# Side-chain replacements in a nanobody designed against a four-helix bundle protein

The target was a four-helix bundle protein from the Bacteroidota/Chlorobiota group, and the sequence used may represent one domain of it. The site was a largely helical surface combining alanines, isoleucines and tyrosines with polar and acidic residues.

Target sequence: MFDDEDNDFDFNEEDFDPSEFQREQERIHNLPVYKKAMEIAAITQAICESIDPKKDDLDIRSMMLQNAYVIGSKISGAEGGDLFTLRMENAVIIKIHARELLAQTSLCQAEGLSNNHYLQILRDEIEQFKLLFIEWVKSFDKTNDIKDDWGLFYD

Starting nanobody (VHH) sequence: EVQLVESGGGLVQPGRSLTLSCAASGFTVSPYLAGWYRQAPGKQRELVAAIVSKHIIYADSVKGRFTISRDNAKNSIYLQMNSLRPEDTALYYCAATNFSYGILKRYWGQGTQVTVSS

This is the structural model for those sequences.
């Protein structure tokens, strides 16, 4: 640990302020898109906990849970910086995982693993998430960007 | 400091009713996920009933017989168990979720025994 206290160098240590980190986490966790992601994770958890493990030969439960939790973590990732391209990269990952989770509700139904009423609750929540996602992505500042050196989203 | 304390278990005859209670202290039960689970000897723990945001989910084996509810003012979760059967015999656990630092953390009670026997 590189620690030089008591003088002008406190600006760098004050830049890592635990109370500022906590406020930023609260801001992210209060975003409507983040709250909906956590509701989806909770519904997915409950559905997966209702599935008889002996009937889930393909381990669809694990895949569903992975998709559900990645959504929230990537919202936090997109909020960790303000560069448009980097935020959009996280948004693409979120979209992919949300679509996979939606598809897995159909697989759960086809395999008879869960009650279709519960699966429909999850599908409806994913649709509501999509609406919030669209508004959240519209909020990204397109003018705060640097060219992606892999050529993504940028000519 | 974080506790979930279940109560209301016991020995009952088939066809009778019990109400389980779960009181949370040291945290506010998250609106996202709280519920009741059970584990019979030699079996995996299974979901009985859950409140998931504004939705309620029941295991097929208890649907129509059990009712889950929540009292936010008392920070408590309840399970009304009607028409009890011997196969409902199990250790019943209350579980709740807290979202801390972006992580869904599950907290479990110690369990309350329900035995349905003639």
């Amino acid at each position: 640990m590189f620690d030089d206290e008591d003088n002008d160098f406190d600006f760098n240590e004050e830049d890592f302020d635990p109370s500022e980190f906590q406020r930023e986490q609260e801001r992210i966790h209060n975003l409507p898109v983040y709250k909906k992601a956590m509701e989806i994770a909770a519904i997915t958890q409950a559905i997966c906990e209702s599935i008889d493990p002996k009937k889930d030969d393909l381990d669809i439960r694990s895949m569903m849970l992975q998709n559900a939790y990645v959504i929230g973590s990537k919202i936090s990732g997109a909020e960790g910086g303000d560069l448009f391209t980097l935020r959009m990269e996280n948004a693409v990952i979120i979209k992919i995982h949300a679509r996979e989770l939606l598809a897995q509700t159909s697989l759960c139904q086809a395999e008879g693993l869960s009650n279709n009423h519960y699966l429909q609750i999850l599908r409806d929540e994913i649709e509501q998430f999509k609406l919030l996602f669209i508004e959240w992505v519209k909020s990204f500042d397109k003018t705060n960007d640097i060219k992606d050196d892999w050529g993504l989203f940028y000519d | 400091e974080v506790q979930l304390v279940e109560s209301g278990g016991g020995l009952v005859q088939p066809g009778r009713s019990l109400t389980l209670s779960c009181a949370a202290s040291g945290f506010t039960v998250s609106p996202y996920l709280a519920g009741w689970y059970r584990q019979a000897p030699g079996k995996q723990r299974e979901l009985v009933a859950a409140i998931v945001s504004k939705h309620i989910i029941y295991a097929d084996s208890v649907k129509g017989r059990f009712t889950i509810s929540r009292d936010n003012a008392k920070n408590s979760i309840y399970l009304q168990m009607n028409s009890l059967r011997p196969e409902d015999t199990a250790l019943y656990y209350c579980a709740a979720t807290n979202f801390s630092y972006g992580i869904l953390k599950r907290y479990w009670g110690q369990g309350t025994q329900v035995t349905v026997s003639s």

All structures and binding outcomes were predictions from modelled interfaces, not measurements. Residues are numbered sequentially along each chain, without an antibody numbering scheme.

In the starting model, the binder's second complementarity-determining loop (CDR2) lay against target Glu39, Ala42, Ile43, Tyr118 and Ile121. CDR1 and CDR3 both touched target Met38, while binder Tyr37 and Arg106 engaged target Glu49.

Round 1. With Gly102 changed to Asn in CDR3, the binder was predicted to bind less tightly than the start, which remained the current lead. Glycine had only grazed target His29 and Tyr34. Asparagine hydrogen-bonded to target Tyr34 and Ser76, and binder Leu104 gained packing against target Ala41 and Ala42. The added contacts did not explain the decline, but the loop may have depended on glycine's small size or backbone freedom.

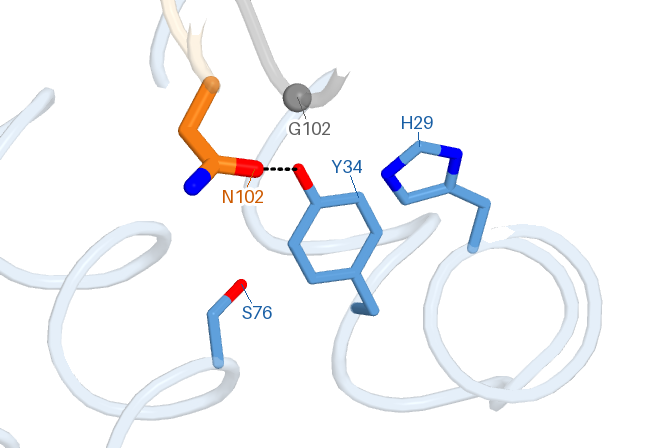
Gly102 (gray) to Asn (orange), with target His29, Tyr34 and Ser76 (blue). Only one of the repeated predictions is pictured each time, with dashes for its possible hydrogen bonds; the text counts only contacts that most of the models share.

Round 2. The Ser100 to Asp replacement in CDR3 seemed to help predicted binding and was carried forward. Neither residue made a steady contact with the target. However, binder Phe99 gained packing against target Ala41 and Tyr69, and binder Tyr101 against target Gln25, while binder Leu33 lost target Gln45. Aspartate may have acted indirectly, favoring a loop shape that seated its aromatic neighbors better.

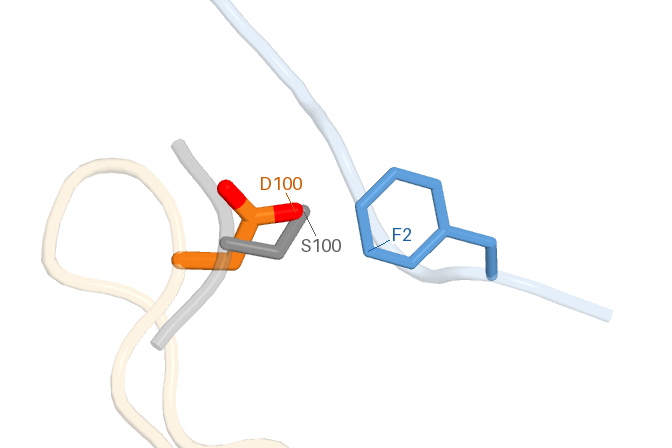
Ser100 to Asp, with target Phe2.

Round 3. For Phe99 to Tyr in CDR3, the computed binding verdict was unfavorable. Phenylalanine had rested against target Met38, Ala41 and Tyr69. Tyrosine kept only Met38 of these, and packed against and hydrogen-bonded to target His29 and Tyr34. Its hydroxyl plausibly drew the ring away from a nonpolar patch toward polar partners. Phe99 was retained.

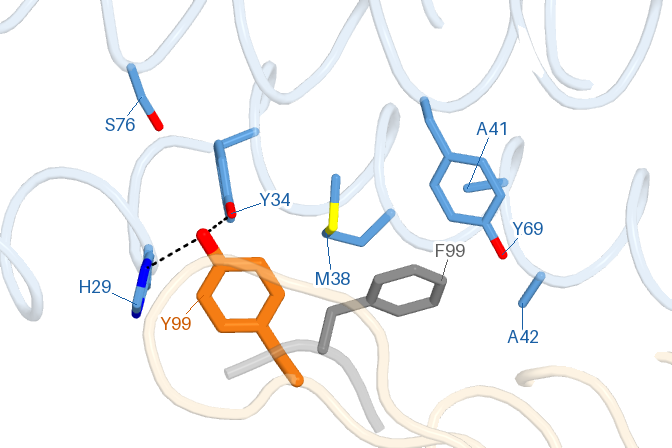
Phe99 to Tyr, with target residues including His29, Tyr34, Met38, Ala41 and Tyr69.

Round 4. With Tyr101 changed to Asn in CDR3, the binder was predicted to bind far less tightly than the current lead. The tyrosine ring had lain against target Gln25 and His29, whereas asparagine found no lasting partner. The binder shifted on the target, its Phe99 leaving target Ala41 and Tyr69 and its Leu47 leaving target Glu49. A short polar side chain apparently could not support the loop as the ring had.

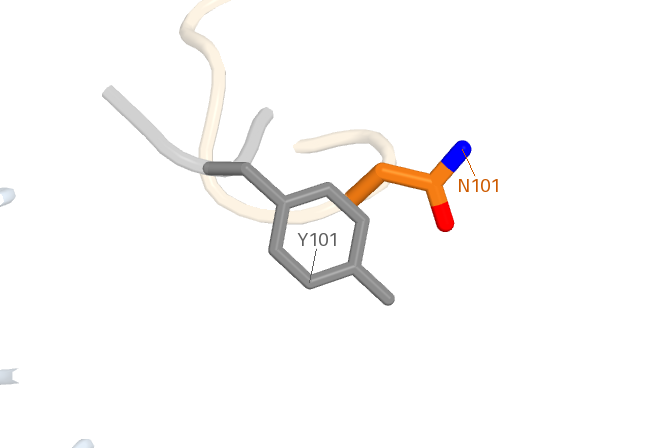
Tyr101 to Asn, with the previous binder superimposed on the new pose and no target residue close enough to show.

Round 5. The Tyr101 to Ser replacement seemed to hurt modelled binding. Serine likewise failed to keep the contacts with target Gln25 and His29, and binder Phe99 again lost target Ala41 and Tyr69. This repeated loss suggested that bulk at position 101 helped hold Phe99 in place.

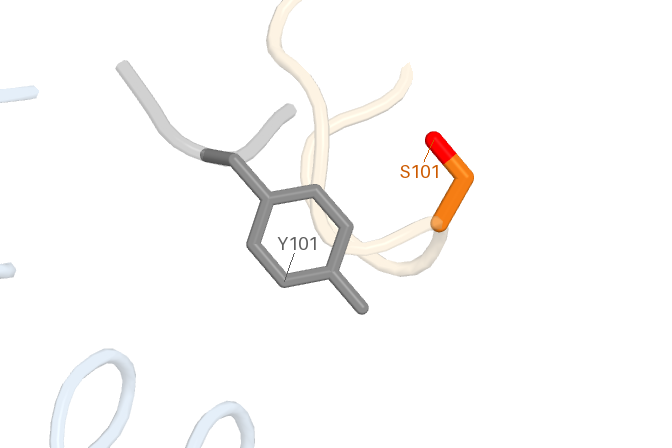
Tyr101 to Ser, with the previous binder superimposed on the new pose and no target residue close enough to show.

Round 6. For Gly102 to Arg, the predicted effect on binding was unfavorable. In the current lead, the glycine backbone hydrogen-bonded to target Tyr34. Arginine instead lay against target Phe21, and the binder moved, separating its Phe99 from target Ala41 and Tyr69 and its Tyr101 from target Gln25. The long, charged side chain probably could not fit without displacing the loop.

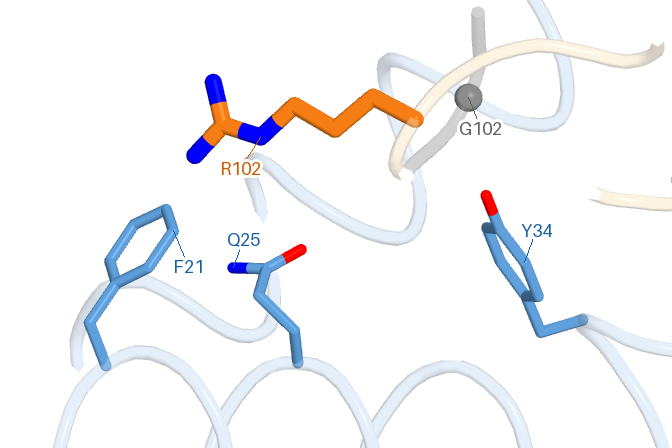
Gly102 to Arg, with target Phe21, Gln25 and Tyr34.

Round 7. With Tyr101 changed to Trp, the binder was expected to bind about as tightly as before, and the current lead stood. Tryptophan kept the packing against target Gln25 and exchanged target His29 for Phe21. The larger ring appeared to be an adequate substitute that offered no net advantage.

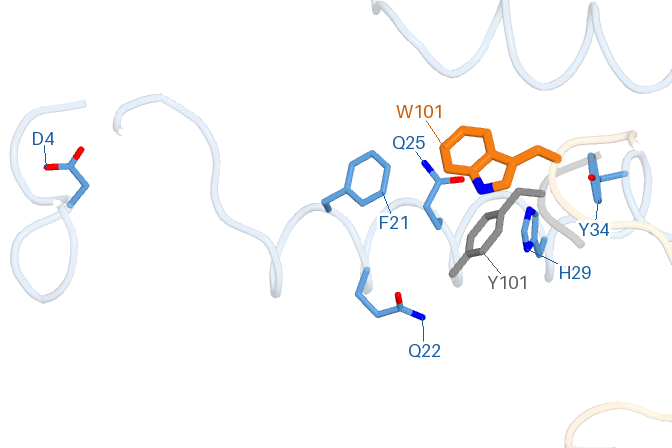
Tyr101 to Trp, with target Asp4, Phe21, Gln22, Gln25, His29 and Tyr34.

Round 8. The Tyr101 to Leu replacement seemed to make little difference to predicted binding, so tyrosine stayed. Leucine lost target His29 but still reached target Gln25. Taken together, the four replacements suggested that this position needed enough nonpolar bulk to pack against Gln25, and that an aromatic ring was optional.

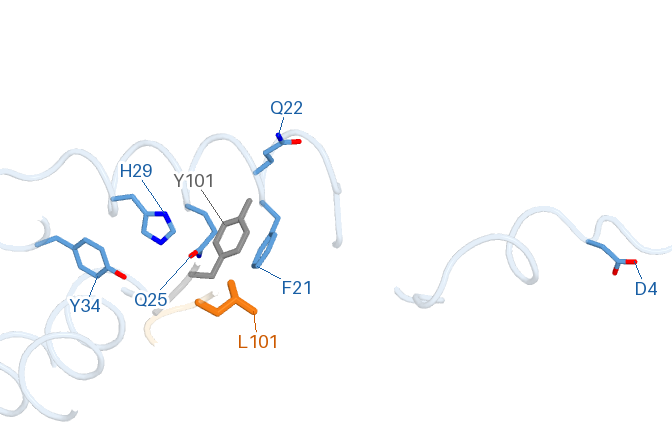
Tyr101 to Leu, with target Asp4, Phe21, Gln22, Gln25, His29 and Tyr34.

Round 9. For Ala34 to Met in the binder's CDR1, the computed verdict was favorable, and this variant became the current lead. Neither side chain engaged the target consistently. Binder Leu33 gained packing against target Ala42 and Gln45, and binder His55 against target Ile43. Meanwhile, binder Tyr32 lost target Met38 and Glu39, and binder Phe99 also lost Met38. The larger methionine may have filled space within the nanobody and adjusted how its loops met the helix.

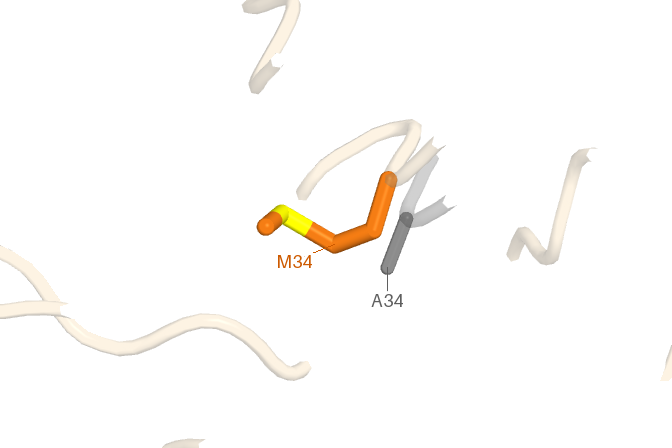
Binder Ala34 to Met, with no target residue close enough to show.

Round 10. With His55 changed to Lys in CDR2, the binder was predicted to bind far less tightly. Histidine had packed against target Ile43 and Ile121 and hydrogen-bonded to target Glu125. Lysine touched all three and formed a salt bridge with Glu125, so the contacts did not account for the large loss. A compact, often neutral ring may have suited the two isoleucines better than a flexible chain whose charge is costly to remove from water.

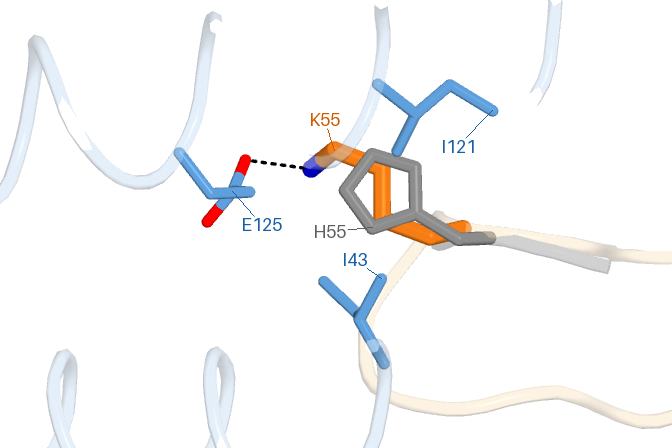
His55 to Lys, with target Ile43, Ile121 and Glu125.

Round 11. The Leu104 to Lys replacement in CDR3 seemed to improve computed binding and was kept. Leucine had contacted target Gln45 and Tyr69, and lysine retained only Tyr69, leaving the gain unexplained by packing. Its hydrocarbon stem may have served against the tyrosine ring while its positive charge complemented the acidic target, although it formed no salt bridge in the model.

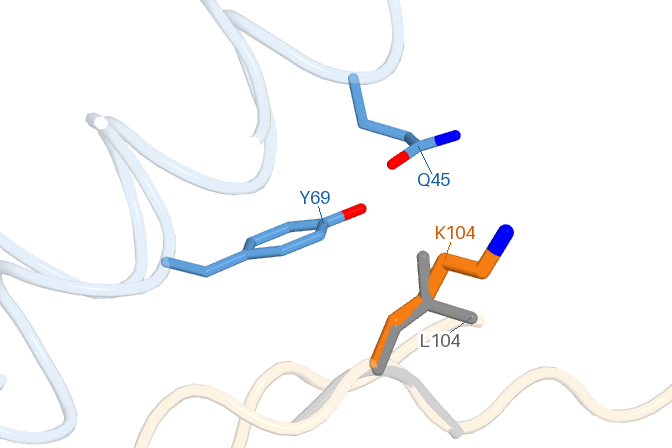
Leu104 to Lys, with target Gln45 and Tyr69.

Round 12. For Val52 to Ile in CDR2, the predicted binding verdict was neutral, and valine remained. Both residues sat against target Ala42, and isoleucine also reached target Ile43. This nonpolar patch apparently had room for an extra carbon but gained little from it.

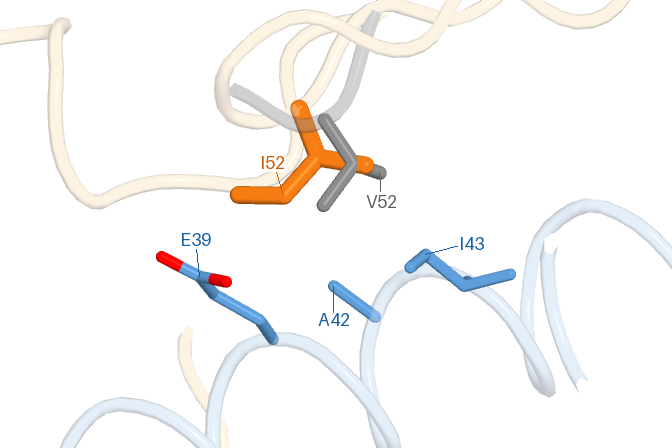
Val52 to Ile, with target Glu39, Ala42 and Ile43.

Round 13. With Gly102 changed to Leu, the binder was modelled as binding less tightly. Glycine had brushed target Tyr69, Gly72 and Ser73. Leucine packed against target Tyr34, Gly72, Ser73 and Ser76, but binder Tyr101 lost its hydrogen bond to target Gln25 and its backbone hydrogen bond to target Tyr34. Binder Ile57 also parted from target Ile47. Polar, charged and nonpolar replacements had all fared worse, suggesting that added bulk or lost flexibility was the cause.

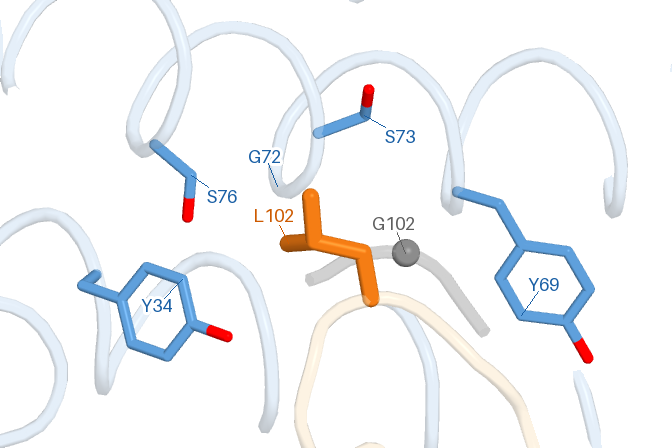
Gly102 to Leu, with target Tyr34, Tyr69, Gly72, Ser73 and Ser76.

Round 14. The Pro31 to Asp replacement in CDR1 seemed to leave predicted binding about the same and was not adopted. Neither residue held a persistent target contact, which probably explained the tolerance for such different side chains.

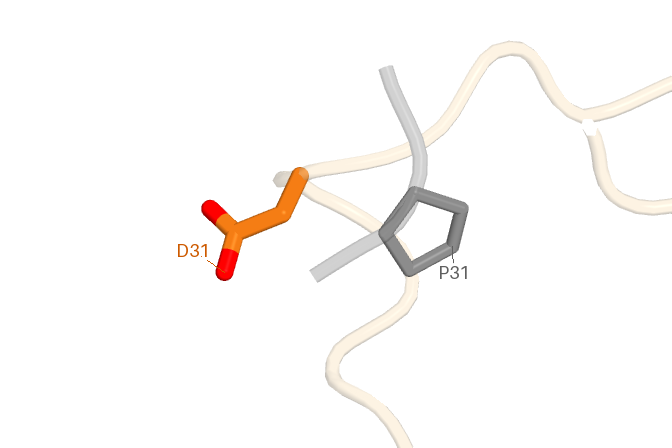
Pro31 to Asp, with no target residue close enough to show.

Round 15. For Leu33 to His in CDR1, the computed verdict was strongly unfavorable. Leucine had spanned target Ala42 and Gln45, whereas histidine kept only Ala42, and new packing of binder Ser53 against target Glu39 did not compensate. A flat, polar ring probably fitted this stretch of helix less well than a branched aliphatic chain.

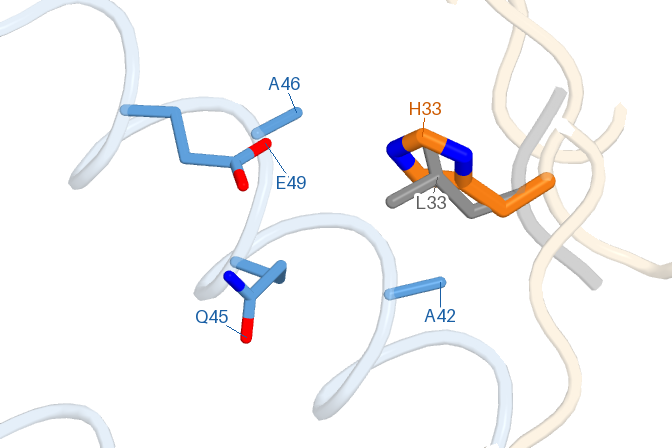
Leu33 to His, with target Ala42, Gln45, Ala46 and Glu49.

The best design overall was that of round 11, which combined Ser100 to Asp, Ala34 to Met and Leu104 to Lys. Its predicted binding ranked far above that of the start, and its interface was modelled with confidence.

Final sequence: EVQLVESGGGLVQPGRSLTLSCAASGFTVSPYLMGWYRQAPGKQRELVAAIVSKHIIYADSVKGRFTISRDNAKNSIYLQMNSLRPEDTALYYCAATNFDYGIKKRYWGQGTQVTVSS

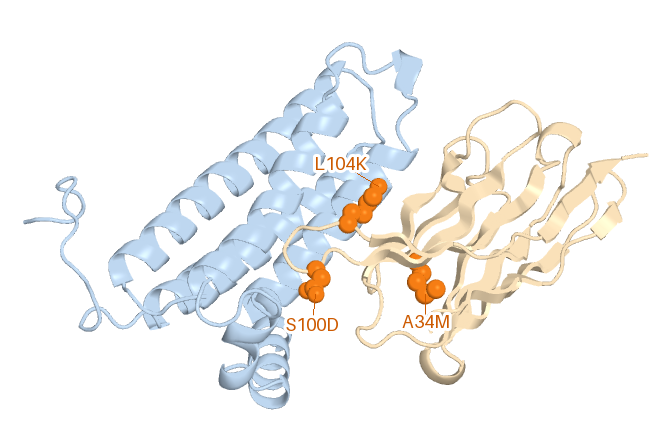
The final complex, with the target in pale blue, the binder in pale orange, and binder Met34, Asp100 and Lys104 as orange spheres.

The predictions favored a binder that covered the target helix from Ala41 to Ile47 with nonpolar side chains: Leu33, Val or Ile at 52, Ile57 and Phe99. Around this core, binder His55 met target Ile43, Ile121 and Glu125, binder Tyr58 made a backbone hydrogen bond to target Tyr118, and binder Tyr37 and Arg106 held target Glu49. The roles of binder positions 37, 57, 58 and 106 rested on contacts alone, since none was varied.

In CDR3, the models favored Asp100, which in the final complex hydrogen-bonded to target His29 and Tyr34, followed by a bulky residue at 101 against target Gln25, glycine at 102 and lysine at 104. Methionine was preferred to alanine at binder position 34, apparently for indirect support. The predictions argued against histidine at 33, lysine at 55, a ring hydroxyl at 99, small polar residues at 101 and larger residues at 102, even where these added a hydrogen bond or salt bridge.